Replacements in a minibinder against a nitrogen fixation protein

The target was a nitrogen fixation protein from Alphaproteobacteria.

Target sequence: MTGKLCPSAQPDMAGAQVLGVHRPGQDVAYVAGTVPVTDAVLAATGDVPPTLVYRFAAPCAEKRCGHFDGERCQLATRIAAKLSPVETRLPACAIRKTCRWHGQEGSAACLRCPQVTTTITEENDPLRDVAFAAE

Starting binder sequence: SKKRQLKLAQEFLEKLEQVKNEKELEELLKEMEKKITDEIMKSAFKPILRMIAKISDGGDGEESFNFMINLIFLFLAAFEYRMYYLIKQ

A model of the two together, with the target as the first chain:
Amino acid sequence: MTGKLCPSAQPDMAGAQVLGVHRPGQDVAYVAGTVPVTDAVLAATGDVPPTLVYRFAAPCAEKRCGHFDGERCQLATRIAAKLSPVETRLPACAIRKTCRWHGQEGSAACLRCPQVTTTITEENDPLRDVAFAAE
Amino acid sequence: SKKRQLKLAQEFLEKLEQVKNEKELEELLKEMEKKITDEIMKSAFKPILRMIAKISDGGDGEESFNFMINLIFLFLAAFEYRMYYLIKQ
């Protein structure tokens, strides 16, 4: 359990937990504490894909992830460099201590993180979503 | 209508923020059960009401209470998004 968590994961990844919820027209609202991904949580979204409703965290996929270069997550780098902050204070976050993005970019990542979406469809490269979230 | 159900979801999300204890949570869930007609939400309410009854009898449940708050929050947010999504189609 020495790995870092990715705050923009898929629900089927090992160790996945719910990080927060999308509200229509708003940035992500984080849950306090840990809610594991369960069948009941996923079923609550009905025909709506779960990644439209929830944002997930899971252990960083590292070498399996195209953004991880062996040491750093390049998605986190781009988020901190290219997005404008959407918070003025660090939001309460259940995973901050072990978060890849926070560990790498500090508060710059956290002030920008709530605007990041995993995407409407998981078939689109979700690790390239920085351009969509930037807008 | 879906617009009415969306408004209910938003109102219940606001009310959930104000809940301080298991009694208030149970009262809110009973109101939700009366007003929300969605089948997925109806199925979700039953186990939560059983969990509240167990906590009230046991009396020790700050972690259990917070977990239930988070779970109800997720279900209401999913309900809100489902209604929003259907209206946009």

All structures and binding outcomes here were predicted by computation, and none came from an assay.

Round 1 tried N70F in the binder's fourth helix, where the asparagine only grazed target loop residues V31, A32 and V35. Introduced into this binder, N70F was a large setback for predicted binding. The ring lay against target V31 and V35, but binder F73 lost the former and binder L74 the latter. It may have crowded out its neighbours.

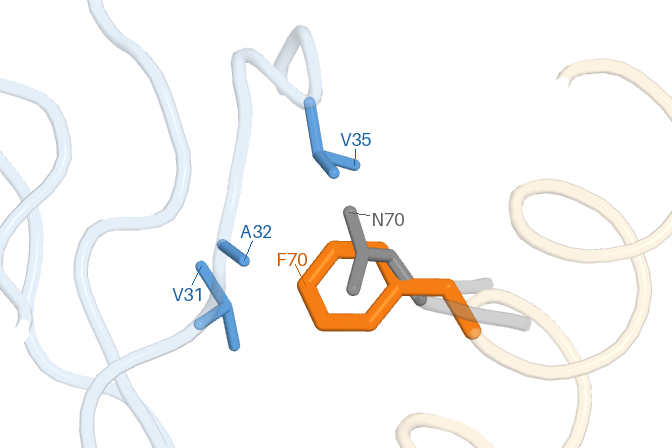
N70F beside target V31, A32 and V35, with the old side chain gray, the new one orange and target residues blue. Dashes in these pictures mark polar contacts in a single prediction; the text follows the consensus of the predictions, so the two can differ.

Round 2 tried E80L+R82W in the same helix. Binder E80 had formed a salt bridge with target R23 and touched P24, while binder R82 had hydrogen-bonded to the backbone of target A44 and rested against T45 and V48. Here is what the pair did: it sharply lowered predicted affinity. No reliable bound arrangement emerged. Losing both polar links was a plausible cause, though neither replacement could be blamed alone.

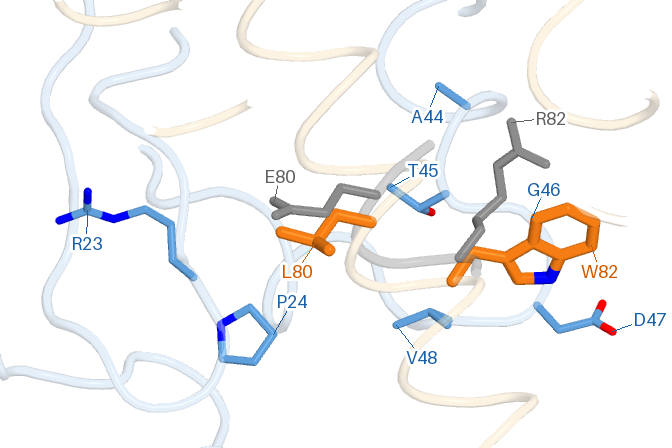
E80L+R82W near target R23, P24, A44, T45 and V48.

Round 3 tried E80K+R82M at the same sites, the partners of target R23 and the A44 backbone. For the modelled complex, this was a strongly affinity-reducing change. Again the binder could not be placed with confidence. Lysine would bring a positive charge near target R23, and methionine cannot donate a side-chain hydrogen bond, so either could have contributed.

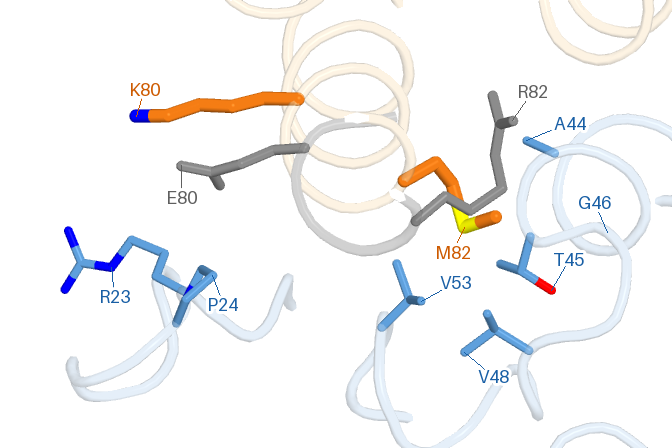
E80K+R82M near target R23, P24, A44, T45 and V48.

Round 4 tried L74V. The binder's leucine had sat in a hydrophobic patch formed by target V18, V31, V35, V41 and Y54. With this variant, predicted affinity increased relative to the starting binder. Valine kept target V31, V35 and Y54, and binder N70 settled against target V31 and A32, although binder F73 lost target V21 and binder Y81 lost target P24. The shorter side chain probably let this part of the helix seat more closely. The variant became the parent sequence.

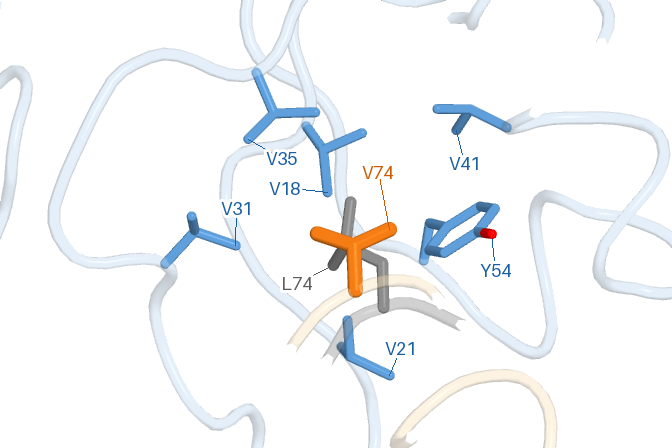
L74V among target V18, V21, V31, V35, V41 and Y54.

Round 5 tried V74G+Y81H. Binder V74 had touched target V31, V35 and Y54, and binder Y81 had touched target H22, R23 and V53. Introduced into the parent sequence, the pair was a setback for computed binding. Histidine hydrogen-bonded to the backbone of target H22 and met R23, P24, V48, L52 and V53, but glycine only brushed V21, V53 and Y54. Emptying the hydrophobic patch and weakening the helix with glycine may have outweighed any gain from histidine.

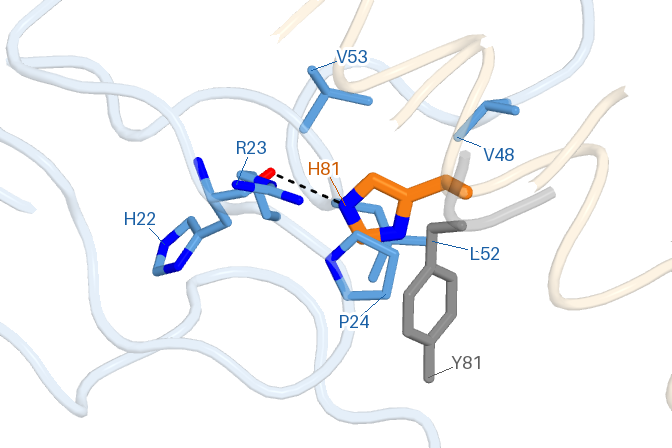
Y81H near target H22, R23, P24, V48, L52 and V53, with the old binder laid onto the new pose.

Round 6 tried K88R near the binder's C-terminus, where the lysine had no lasting contact with the target. The replacement kept predicted affinity about unchanged and was not retained. Arginine found no regular partner either, as seemed reasonable for a swap that preserved charge outside the interface.

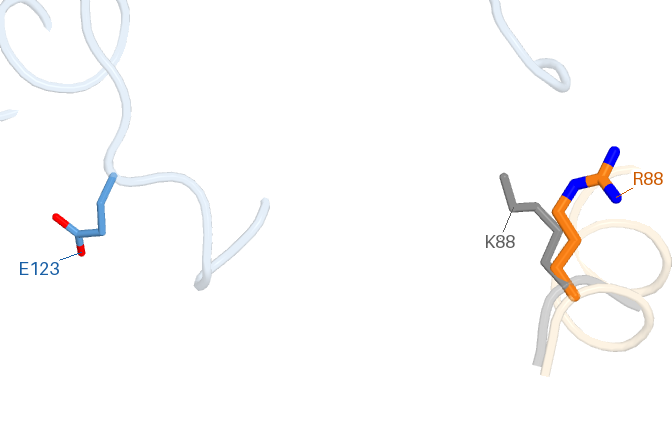
K88R with target E123.

Round 7 tried N70Q+Y81K. Binder N70 had rested on target V31 and A32, and binder Y81 on target H22, R23 and V53. For the modelled complex, this was a roughly affinity-neutral change, and the parent sequence stayed. Glutamine hydrogen-bonded to the backbone of target A32, while lysine kept only target V53. The new bond may have offset the lost aromatic packing, or both replacements may have mattered little.

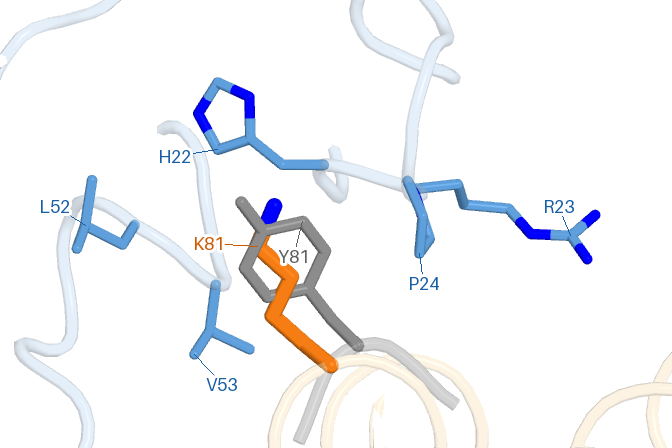
Y81K near target H22, R23, P24, L52 and V53.

Round 8 tried F73R+E80W. Binder F73 had leaned on target V31, and binder E80 had paired with target R23 and touched P24. Predicted affinity decreased greatly relative to the parent sequence. Arginine held no stable contact, and tryptophan lay against target R23 and P24 without a salt bridge. Binder V74 also lost target V31 and V35. Giving up both a hydrophobic contact and a charge pair probably loosened the helix.

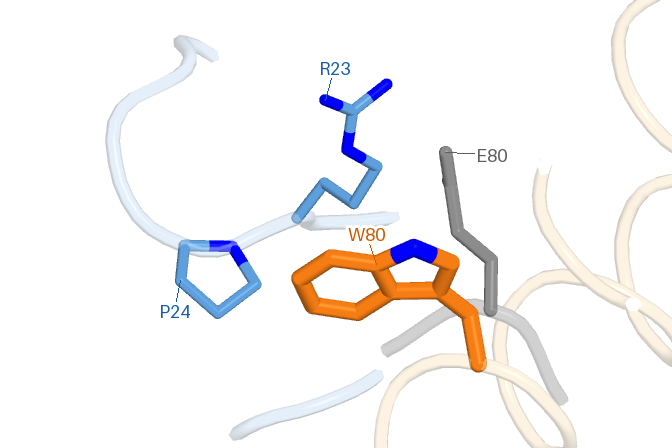
E80W beside target R23 and P24.

Round 9 tried V74W+Y84F. Binder V74 had met target V31, V35 and Y54, and binder Y84 had covered target P24. Introduced together, they were a large setback for predicted binding. Phenylalanine kept target P24. Tryptophan spread over target V18, V21, V31, V35, V41 and Y54, with a backbone hydrogen bond to Y54, but binder N70 lost target V31 and A32. The bulky ring was the likelier cause, perhaps by propping the helix away from that loop.

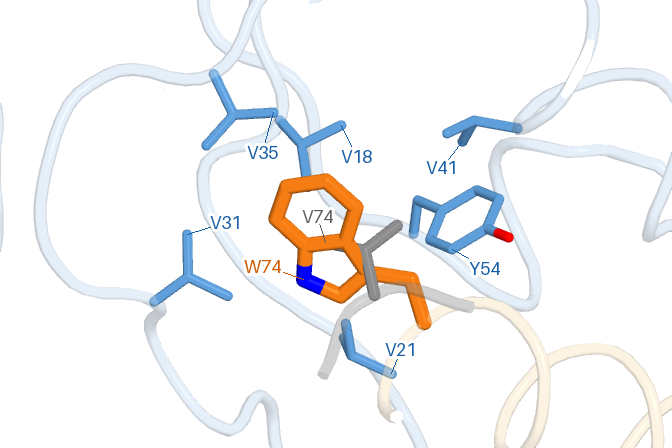
V74W among target V18, V21, V31, V35, V41 and Y54.

Round 10 tried V74A alone, at the binder position facing target V31, V35 and Y54. This replacement lowered computed affinity. Alanine kept only target Y54, through packing and a backbone hydrogen bond, and binder F75 lost target A40. A methyl group seemed too small to fill the patch that valine had occupied.

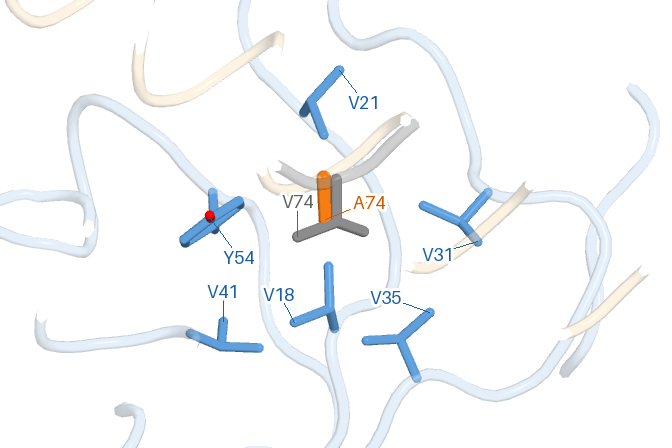
V74A among target V18, V21, V31, V35, V41 and Y54.

Round 11 tried A78Y, where the binder's alanine had sat against the strand residue Y54 of the target. For the modelled complex, A78Y was a strongly affinity-reducing change. The prediction gave no trustworthy placement of the binder. The helix probably ran too close to the target here to accommodate an aromatic ring.

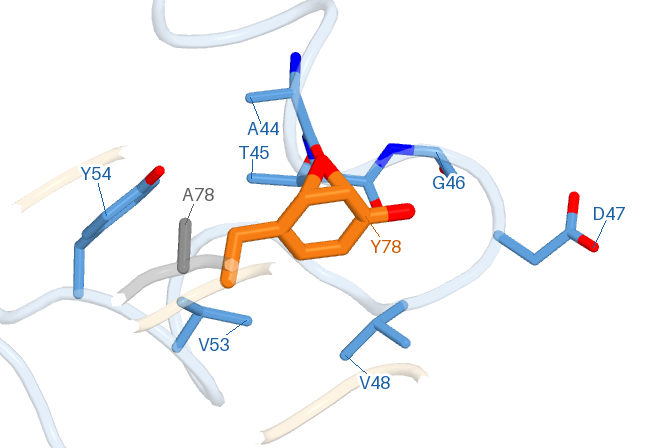
A78Y near target A44, T45, V48, V53 and Y54.

Round 12 tried P47Y+Y85V. Binder P47, in the third helix, had made no persistent target contact, and binder Y85, in the fourth, had touched target V48 and L52. Predicted affinity increased relative to the parent sequence. The new tyrosine reached A40 on a target helix, valine kept target V48, and binder Y81 regained target P24. Added packing, removal of a helix-straining proline or a better fit at position 85 could each have helped. Both replacements joined L74V in the new parent sequence.

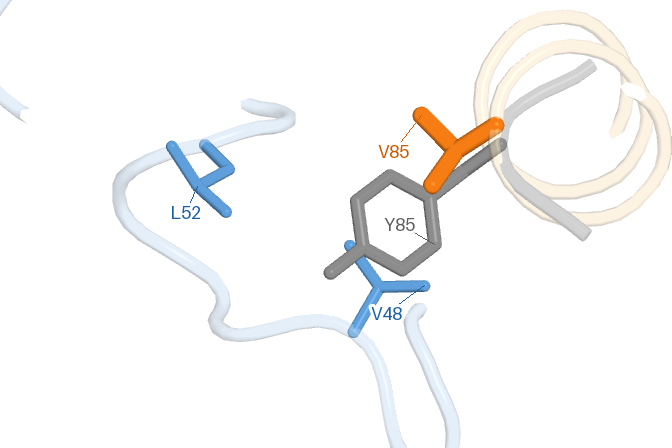
Y85V beside target V48 and L52.

Round 13 tried N70R+A78I. Binder N70 had touched target V31 and A32, and binder A78 had touched target Y54. Introduced into the parent sequence, the pair was a large setback for predicted binding. No dependable complex was obtained. Crowding at position 78 would fit the earlier A78Y result, but the long, charged arginine could also have been responsible.

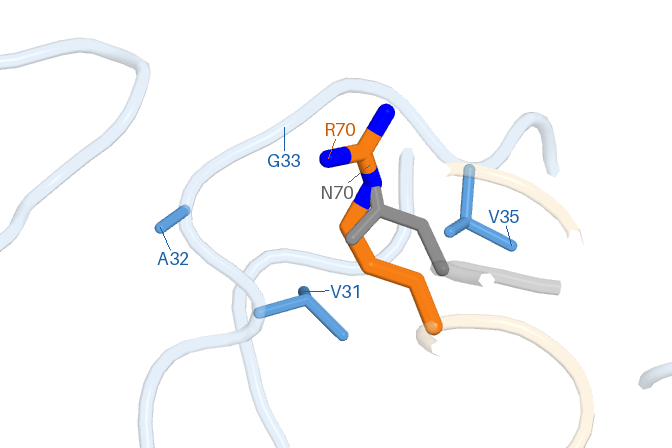
N70R near target V31, A32, G33 and V35.

Round 14 tried F75A. The binder's phenylalanine had lain across A40, V41 and A44 on a target helix. This replacement sharply lowered predicted affinity. Alanine no longer made steady contact with the target. Those small nonpolar target residues apparently offered a surface that needed a large hydrophobic side chain to cover it.

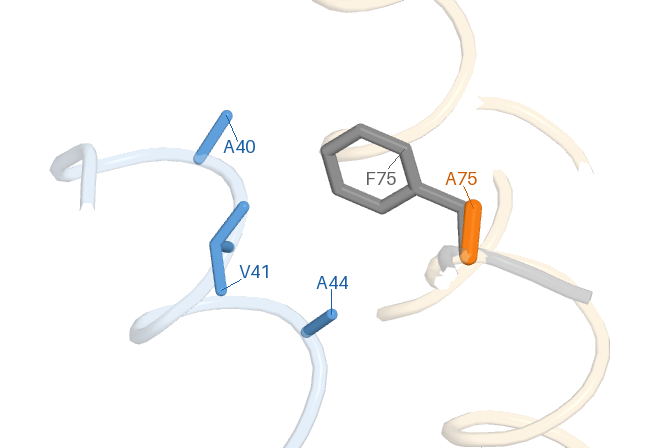
F75A beside target A40, V41 and A44.

Round 15 tried Q10F+V74L. Binder Q10, in the first helix, had skimmed target P24, and binder V74 in this parent sequence had touched target V18, V31, V35 and Y54. For the modelled complex, this was a strongly affinity-reducing change. The binder shifted on the target, with phenylalanine only grazing target R23. Leucine met target V18, V35, V41 and Y54, with a backbone hydrogen bond to Y54, but left V31. The result agreed with the earlier preference for valine, although Q10F may have added to the loss.

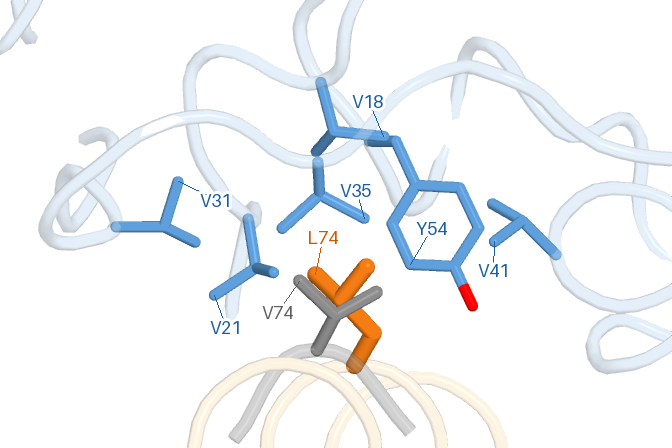
V74L among target V18, V21, V31, V35, V41 and Y54.

Round 16 tried R82F alone. The binder's arginine had hydrogen-bonded to the backbone of target A44 and lain along T45 and V48. Predicted affinity decreased greatly relative to the parent sequence. Phenylalanine touched target T45, G46 and V48, but the hydrogen bond was gone. This suggested that the backbone near the end of the target helix needed a donor, and that nonpolar packing could not substitute.

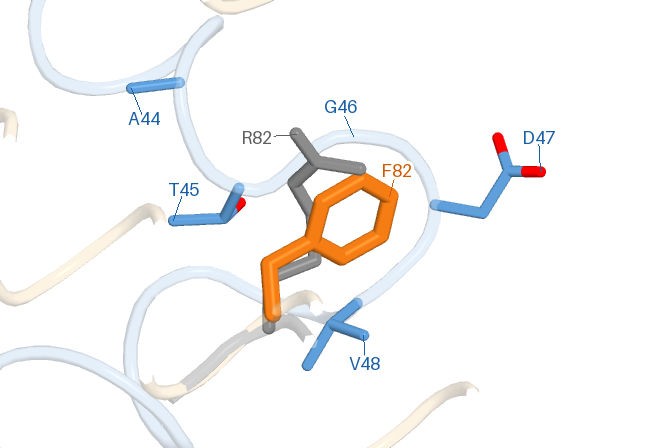
R82F near target A44, T45, G46, D47 and V48.

Round 17 tried Y47H, where the binder's tyrosine had rested on target A40. Introduced into the parent sequence, Y47H was a setback for computed binding. Histidine still reached target A40, but binder F75 lost that residue, and binder I40 lost target A44 as binder M41 and A44 moved onto it. The smaller, more polar ring may have supported the surrounding packing less well.

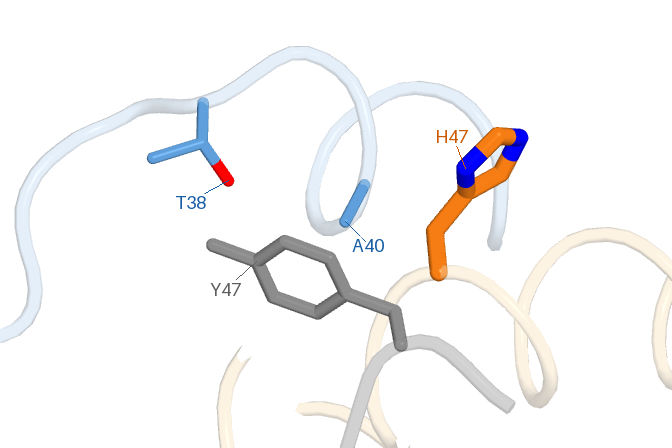
Y47H beside target T38 and A40.

Round 18 tried I40Y in the binder's third helix, where the isoleucine had touched target A44. The replacement kept predicted affinity about unchanged and was not retained. Tyrosine lay against target G46 instead. This position seemed peripheral enough to trade one modest contact for another.

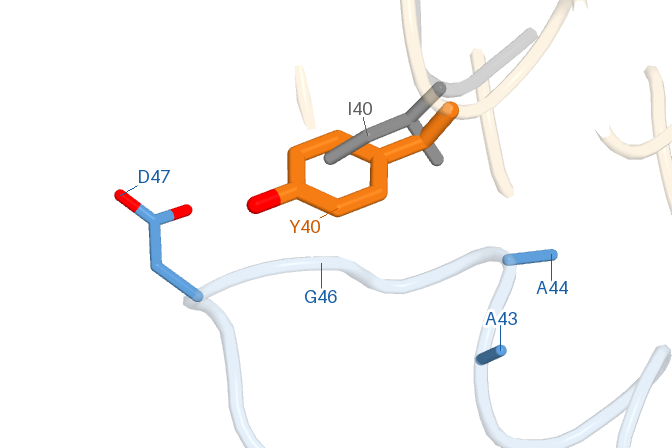
I40Y near target A43, A44, G46 and D47.

Round 19 tried V74F+Y84D. Binder V74 had touched target V18, V31, V35 and Y54, and binder Y84 had covered target P24. For the modelled complex, this was a strongly affinity-reducing change. Phenylalanine met target V18, V21, V41 and Y54 but left V31 and V35, while aspartate still touched P24. An oversized residue at 74 would fit the earlier rounds, though a charge in place of the ring against proline may also have been costly.

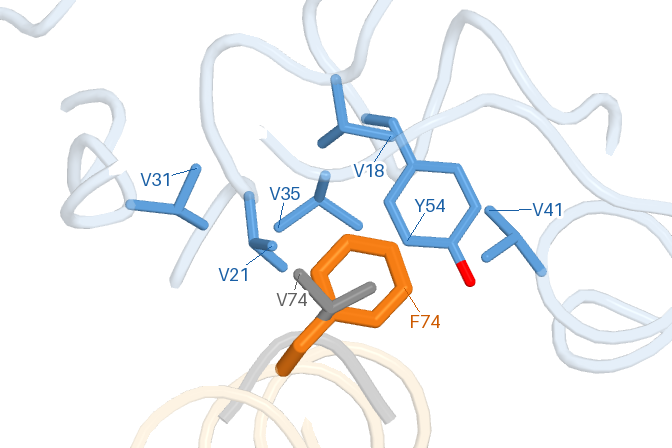
V74F among target V18, V21, V31, V35, V41 and Y54.

The best design was the parent sequence from round 12, carrying P47Y+L74V+Y85V. It was predicted to bind far better than the starting binder, and its interface was modelled with confidence.

Final binder sequence: SKKRQLKLAQEFLEKLEQVKNEKELEELLKEMEKKITDEIMKSAFKYILRMIAKISDGGDGEESFNFMINLIFVFLAAFEYRMYVLIKQ

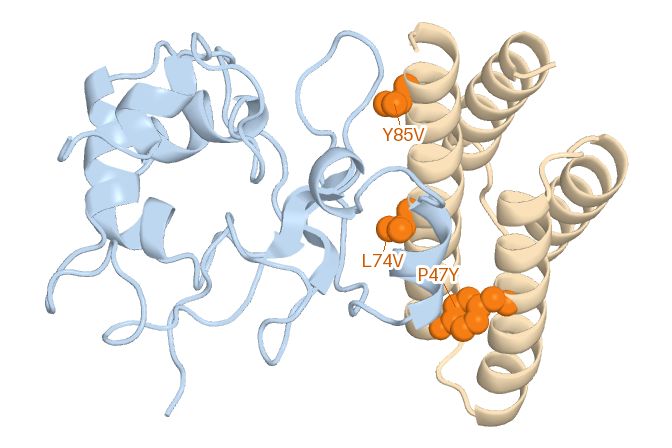
The whole final complex, with the target pale blue, the binder pale orange and side chains that differ from the start as orange spheres.

The predictions favored a closely seated fourth helix with nonpolar side chains matched in size to the target. At binder position 74 they favored valine against target V18, V31, V35 and Y54. Alanine and leucine did worse, as did pairs containing glycine or an aromatic residue there. Position 75 needed a large hydrophobic group such as phenylalanine over target A40, V41 and A44, while position 78 did best as alanine against target Y54. At position 70, beside target V31 and A32, asparagine was suitable, glutamine was tolerated in a pair and phenylalanine was disfavored.

The predictions also favored keeping the polar links, with binder R82 bonded to the backbone of target A44 and binder E80 paired with target R23. The case for E80 was less direct, since it was only changed in pairs, as were binder F73 on target V31 and binder Y84 on target P24. Tyrosine at binder position 47 was preferred to histidine over target A40, and came in together with valine at 85 against target V48. Binder positions 40 and 88 accepted the replacements tried. The changes to avoid were added bulk at 70, 74 or 78, loss of the ring at 75 and loss of the polar links, even when a replacement appeared to touch more of the target.